A nanobody against a bacterial PIN domain-containing protein

The starting design was a 118-residue nanobody that lay against a largely helical face of a bacterial PIN domain-containing protein. All structures and binding effects described here, however plausible, were computed and not measured. Residues are numbered sequentially along each chain, without an antibody numbering scheme.

Target sequence: MSIRVVFDTNILIATVLSQRGSPYQCLRLAHLGQIQSVTCQEILDEFREKLQFKFRYSLEKVESEVEMIANCSELAIISNTLNVIITDPDDNMVLECAVIGHANYIVTGDKKHLLPLNNYQGIEIVNATDFLSLIAQK

Starting nanobody: QVQLVESGGGLVQPGGSLRLSCVDSRSIFSKYTKNWYRQAPGKERELVAALPRKGPTYYADSVKGRFTISRDNAKNTVYLQMRDLKPEDTAVYYCNLFIYTPGGLNPWGQGTQVTVSS

Modelled complex:
Amino acid sequence: MSIRVVFDTNILIATVLSQRGSPYQCLRLAHLGQIQSVTCQEILDEFREKLQFKFRYSLEKVESEVEMIANCSELAIISNTLNVIITDPDDNMVLECAVIGHANYIVTGDKKHLLPLNNYQGIEIVNATDFLSLIAQK
Amino acid sequence: QVQLVESGGGLVQPGGSLRLSCVDSRSIFSKYTKNWYRQAPGKERELVAALPRKGPTYYADSVKGRFTISRDNAKNTVYLQMRDLKPEDTAVYYCNLFIYTPGGLNPWGQGTQVTVSS
């Protein structure tokens, strides 16, 4: 059974910005099939929006990056009904995706909202570096 | 496979107006960024306008002030209201929501032709 992981949007962005960091190494494990990435359309939409409007990548580049994530991921269908973090609805999408998708981990750099939760309904919330250390012990 | 149907194009004189429509029957339509692109002969497809899920509406500099993107979630429709049309607006116009499914990426539709000439 593969370890199931949700990557938050900023982790996905980090994989586009640099291939030398822990976020990219986490994603590479998913591409190799060593872990199962779980995502949802809402995370992919936020990822695309940031690439398009914040980072101003070309249409071709944006579509390629989103397709790469989608192709190695299982898509969870969420209803946007989770309201644990009222100050950032996008963080609730990440939590709901992980619950519906039966994730073991959420990988995030969000020190403000997600990381302080530490664990939600048995789902461990860790940064990319710590995730790699945990996987190496297995 | 999801299909987006663009309509409302046509032949107009310079200074004229058109309203383009894009219909998508999916029940989750309201959650996605709505985008209008265009492609003139011999040119690459370019983003014209977008309604992001978060943040302000986007317009390309060449159309700002003349085009307005809007939506009607009850009808699963996104609109592009084009005013003060110019010959350089001549292109095939496409909409896209970039919805991904396990079976692949949502393909581009056929588009709708807008021709601005005297």

In CDR1, the binder's Y32 and T33 met the target's Q41, D45 and E49. CDR2 surrounded the target's F53 with A50, P52 and Y58, while its R53 and K54 paired with the target's D90. In CDR3, F98, I99 and Y100 covered the target's surface from Q41 to V66. Each variant was compared with the parent sequence, meaning the best design up to that point.

The first variant carried R53->V in CDR2. The arginine had formed salt bridges with the target's D45 and D90 and a backbone hydrogen bond to E49. Should this substitution be made, the model predicted, recognition of the target would deteriorate. The valine variant could not be placed reliably, so its contacts were unknown, but a short, uncharged side chain could not have replaced those salt bridges.

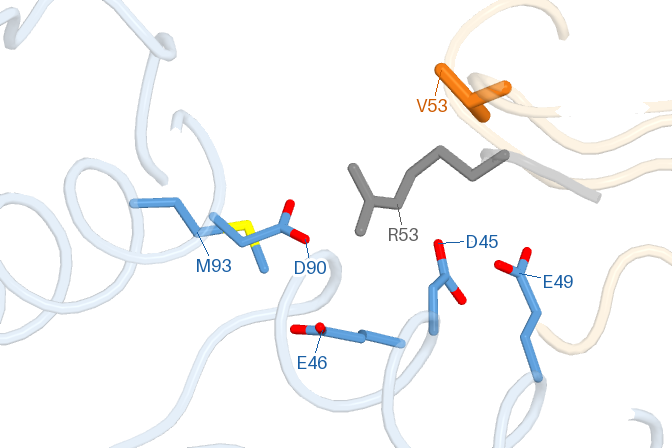
R53->V near the target's D45, E49 and D90, with the old side chain gray, the new one orange and target residues blue. These views use one predicted model apiece and draw its polar contacts as dashes; a bond that most other predictions lack is treated as absent in the text.

T101->F changed a CDR3 residue that had only grazed the target's L75. As a result of the substitution, predicted affinity roughly held. The phenylalanine found no lasting partner, which suggested that added hydrophobic bulk had little to engage here. The parent sequence was retained.

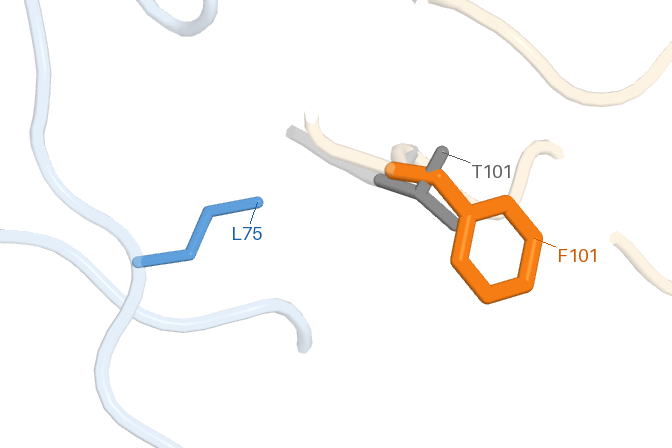
T101->F and the target's L75.

F98->N replaced a CDR3 ring that had rested against the target's R48, L59 and E63. Carrying it, the binder formed a predicted interaction stronger than that of the parent sequence. The asparagine hydrogen-bonded to the target's D45 and Q52 and lay against D45 and R48. The binder's T33 switched its hydrogen bond from E49 to D45 and its Y100 gained one to E67, while its R53 lost the backbone bond to E49. A compact amide probably suited these charged surroundings better than an aromatic ring. The variant became the parent sequence.

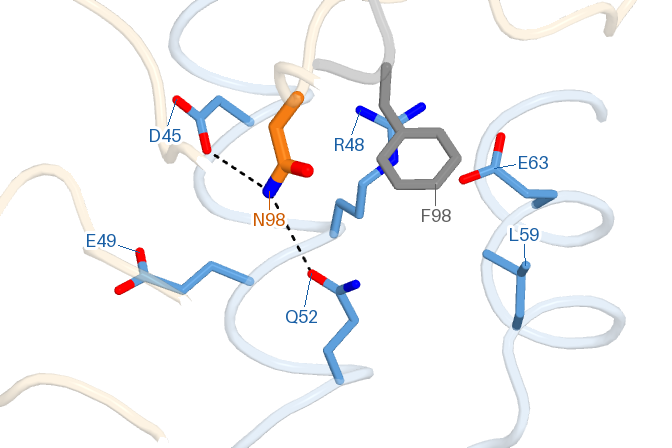
F98->N among the target's D45, R48, Q52, L59 and E63.

In CDR1, Y32->I exchanged a tyrosine that had lain against the target's Q41 and D45. According to the structural model, it increased binding. Isoleucine kept both contacts and the binder's I28 now reached Q41, although its N98 lost the hydrogen bond to the target's Q52. The smaller, branched side chain may have let the loop settle more snugly on the helix. This substitution was also carried forward.

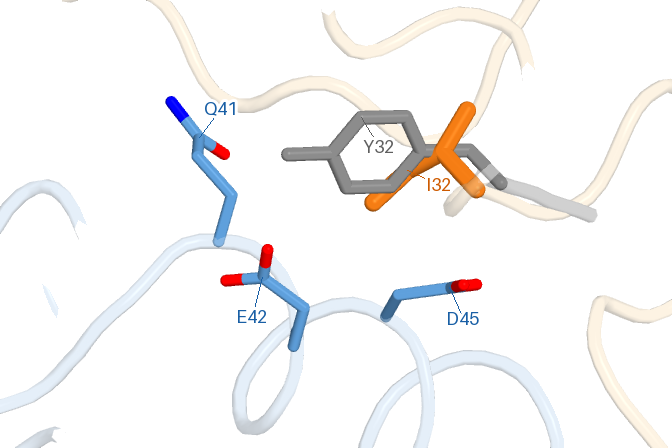
Y32->I beside the target's Q41, E42 and D45.

The next variant combined I32->H + Y100->T. The isoleucine had touched the target's Q41 and D45; the tyrosine had leaned on L44, E67 and A70, hydrogen-bonding to E67 and, through its backbone, to Q41. Were both substitutions made, recognition was expected to deteriorate. Histidine kept only Q41. Threonine retained L44 and the backbone bond and added a hydrogen bond to R48, but no longer reached E67 or A70. Either loss could have been responsible, and the pair was dropped.

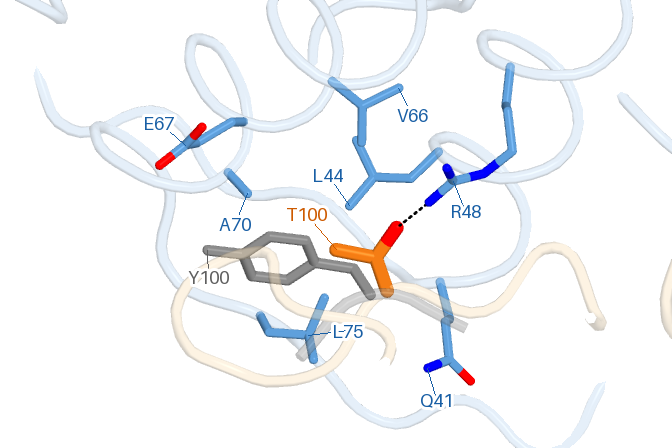
Y100->T with the target's Q41, L44, R48, E67 and A70.

P52->L + N106->S altered a CDR2 proline that had touched the target's E49 and a CDR3 asparagine with no regular partner. As a result, computed affinity increased. Leucine kept E49 and extended to the target's F53, while serine likewise made no stable contact. Nonpolar packing against the aromatic ring was the more visible explanation, though neither substitution was tested alone. Both entered the parent sequence.

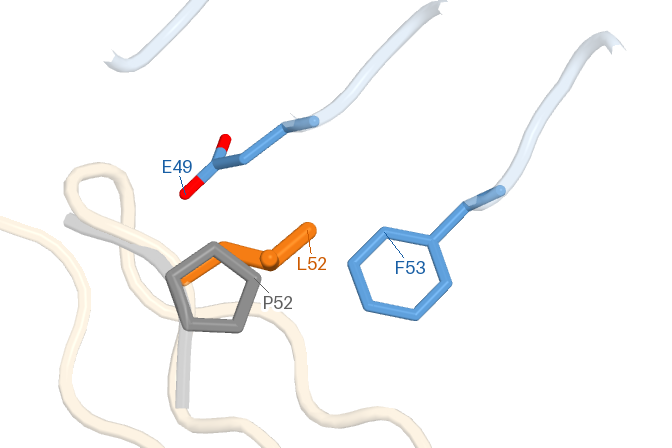
P52->L beside the target's E49 and F53.

R53->N returned to the CDR2 arginine, which now formed a salt bridge with the target's D90 and lay along M93. Carrying asparagine, the binder made a weaker predicted interaction than the parent sequence. The new residue merely brushed the target's D45, and the binder's Y100 shifted from E67 and A70 toward R48. Polarity alone apparently could not stand in for arginine's length and charge.

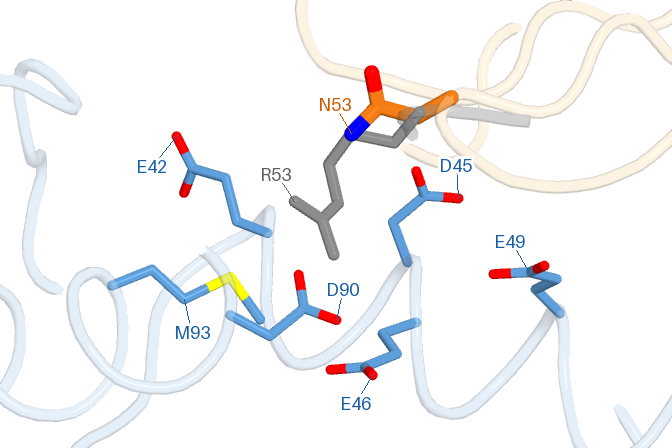
R53->N with the target's D45, E49, D90 and M93.

N98->Q added one methylene to the CDR3 residue that hydrogen-bonded to the target's D45, bonded to R48 through its backbone and nestled against both. According to the structural model, it greatly decreased binding. Glutamine still touched R48 but made neither hydrogen bond, and the binder's I32 and Y100 lost contact with Q41 and E67, respectively. Since the amide group was unchanged, the site appeared to be very sensitive to length.

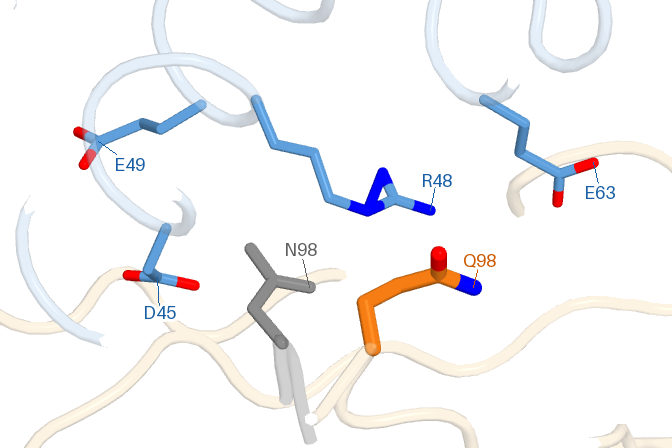
N98->Q among the target's D45, R48, E49 and E63.

I32->K put a positive charge on the CDR1 position that rested against the target's Q41 and D45. Should it be made, the prediction ran, recognition would deteriorate sharply. Lysine did form a salt bridge with D45, but both it and the binder's I28 lost Q41, and the binder's T33 gave up its hydrogen bonds to D45. The new ion pair seemed a poor exchange for the packing and bonding it displaced.

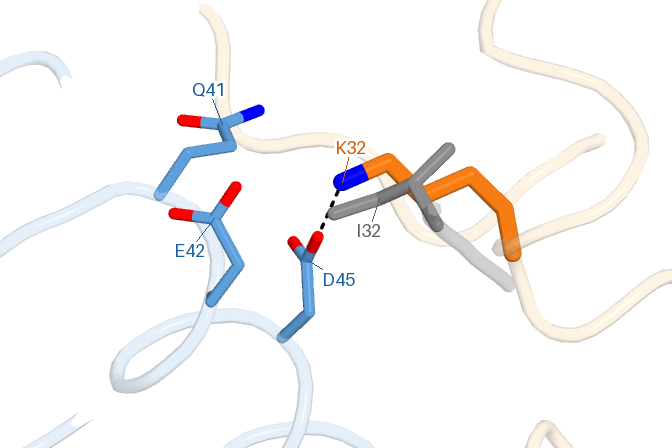
I32->K beside the target's Q41, E42 and D45.

G104->K gave a side chain to a CDR3 glycine that had skimmed the target's E63 and E67. As a result, modelled affinity stayed about level. Lysine engaged neither acid consistently, and the binder's L105 lost contact with E63. Merely placing a charge near an acidic patch seemed to offer nothing, and the parent sequence stood.

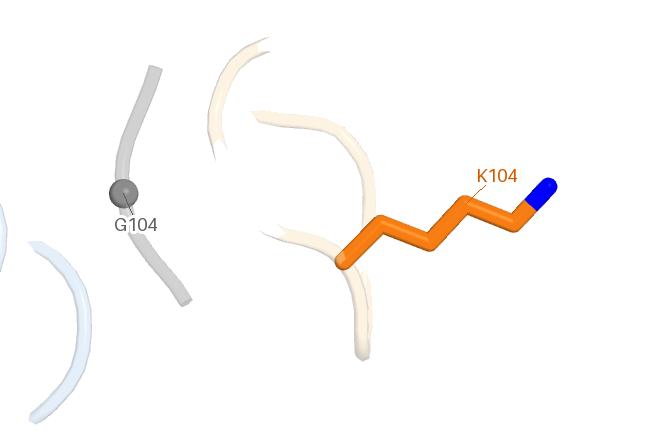
G104->K, with the old binder overlaid on the new pose and no target residue near enough to be drawn.

I28->E changed the CDR1 isoleucine that leaned on the target's Q41. Carrying glutamate, the binder was predicted to interact more weakly than the parent sequence. The new side chain made only glancing contact with Q41. Lost packing was the likely cause, perhaps compounded by bringing a negative charge toward an already acidic helix.

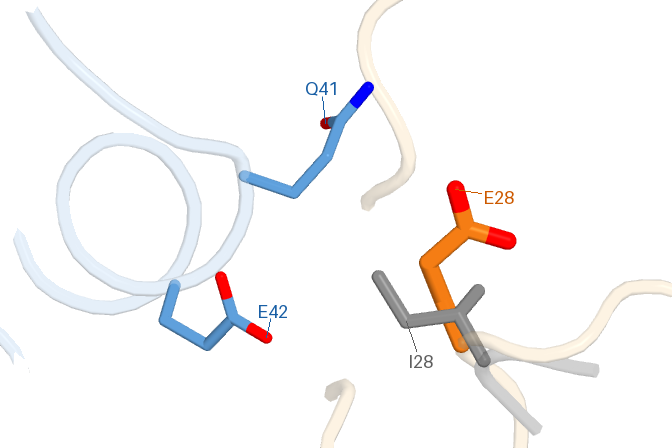
I28->E near the target's Q41 and E42.

R53->F + G103->E replaced the CDR2 arginine that contacted the target's D90 and M93, together with a CDR3 glycine whose backbone hydrogen-bonded to E67. According to the structural model, the pair decreased binding markedly. Phenylalanine only grazed the target's D45 and glutamate its N71, while the binder's Y100 again left E67 and A70. Losing the salt bridge fitted the earlier results at this position, but the glutamate may have shared the blame.

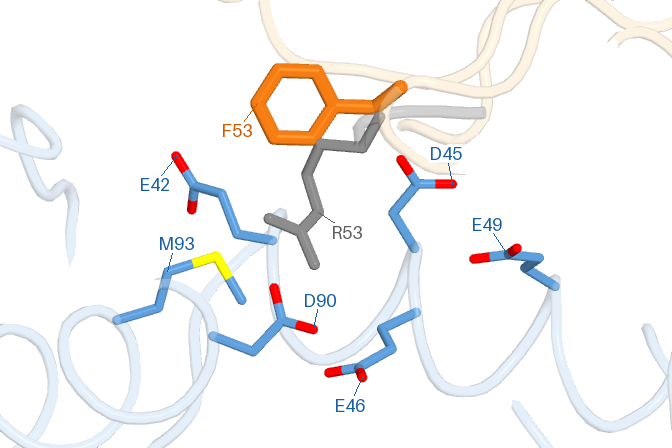
R53->F with the target's D45, E49, D90 and M93.

G103->H + L105->D changed the same glycine, with its bond to the target's E67, and a CDR3 leucine that touched R48 and E63 and made a backbone hydrogen bond to E63. If both were made, recognition was expected to continue essentially unaltered. Yet histidine scarcely reached E67, and aspartate had no consistent partner. The contacts did not explain the result; this stretch of the loop may simply have contributed little. The parent sequence was kept.

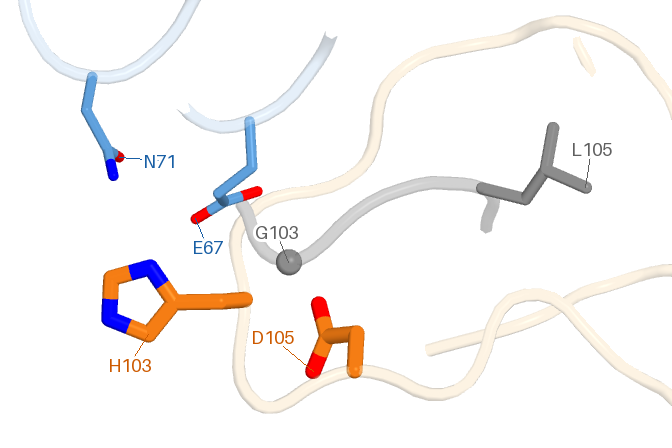
G103->H + L105->D near the target's E67 and N71, with the old binder overlaid on the new pose.

N98->E placed an acid where the CDR3 asparagine had bonded to the target's D45 and R48. As a result, predicted affinity decreased steeply. Glutamate formed a salt bridge with R48, but lost the bond to D45 and sat near the like-charged E63, and the binder's I32 came away from Q41. As with glutamine, extra length probably disturbed the fit, here with repulsion added.

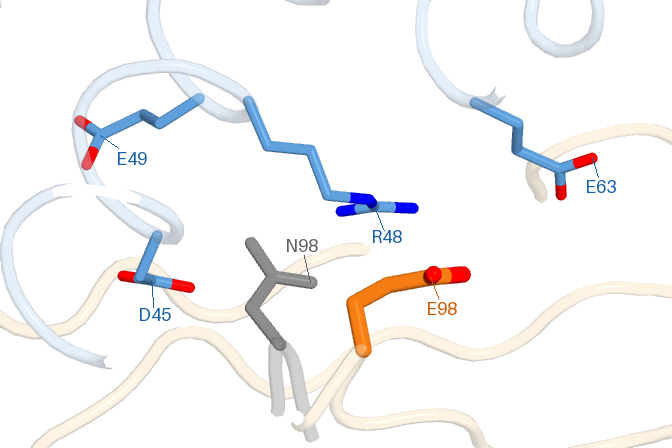
N98->E among the target's D45, R48, E49 and E63.

N98->R + G103->N replaced that asparagine, the partner of the target's D45 and R48, along with the glycine bonded to E67. Carrying both, the binder formed a far weaker predicted interaction than the parent sequence. Arginine touched R48 and paired with E63 but abandoned D45, and the new asparagine made no sustained contact. The effects could not be separated, though the result resembled those of glutamine and glutamate at position 98.

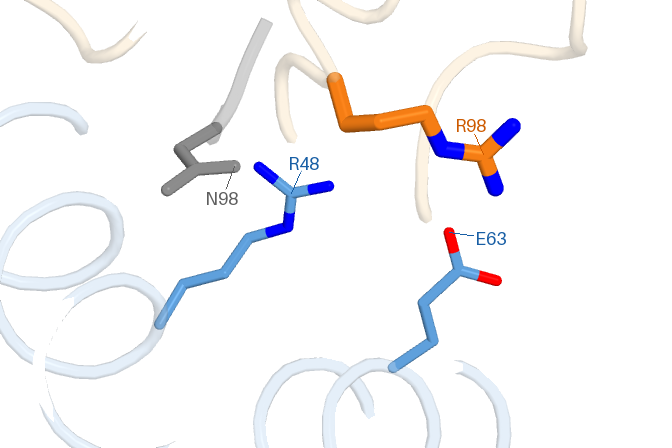
N98->R with the target's R48 and E63, and the old binder overlaid on the new pose.

L52->H exchanged the CDR2 leucine that lay against the target's E49 and F53. According to the structural model, it decreased binding greatly. Histidine stayed against E49 and hydrogen-bonded to it, but lost the target's F53, and the binder's Y100 no longer rested on E67. Nonpolar contact with the ring appeared to be worth more here than an added polar bond.

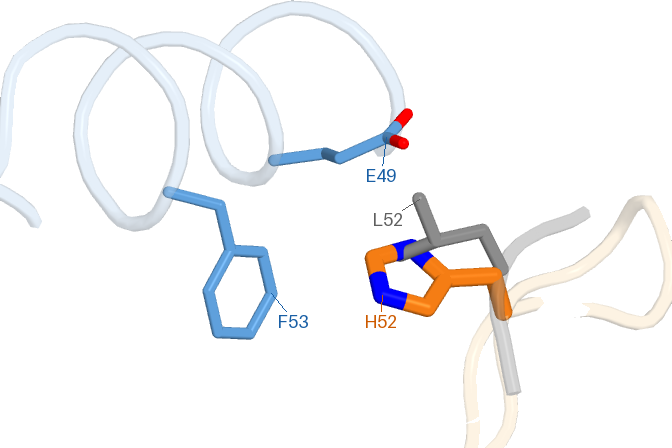
L52->H beside the target's E49 and F53.

The best design overall therefore carried Y32->I + P52->L + F98->N + N106->S. It was predicted to bind far better than the starting design, with moderate confidence in the modelled interface.

Final nanobody: QVQLVESGGGLVQPGGSLRLSCVDSRSIFSKITKNWYRQAPGKERELVAALLRKGPTYYADSVKGRFTISRDNAKNTVYLQMRDLKPEDTAVYYCNLNIYTPGGLSPWGQGTQVTVSS

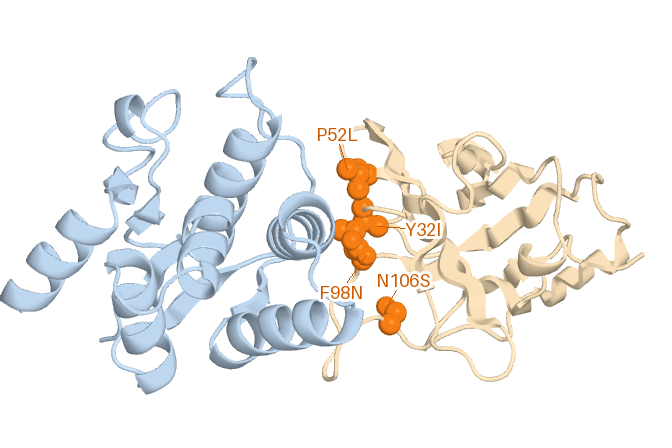
The final complex, with the target pale blue, the binder pale orange and side chains that differ from the start as orange spheres.

The predictions favored a binder fitted closely to the target's helix running from Q41 to F53. At binder position 98 they favored asparagine, short enough to bond to the target's D45 while lying against R48, with the binder's T33 also bonding to D45. They favored aliphatic side chains elsewhere along that helix: isoleucine at 28 and 32 against the target's Q41, and leucine at 52 against its E49 and F53. Binder position 53 did best with arginine reaching the target's D90. Tyrosine at 100 spanned the target's L44, E67 and A70, although its contribution was never isolated.

The predictions disfavored longer side chains at binder position 98, charges at 28 or 32, histidine at 52 and removal of the arginine at 53. Substitutions at 101 and from 103 to 105 offered no gain. Although this face of the target was rich in acidic residues, new salt bridges did not make up for disturbing the close packing and the hydrogen bonds around its D45.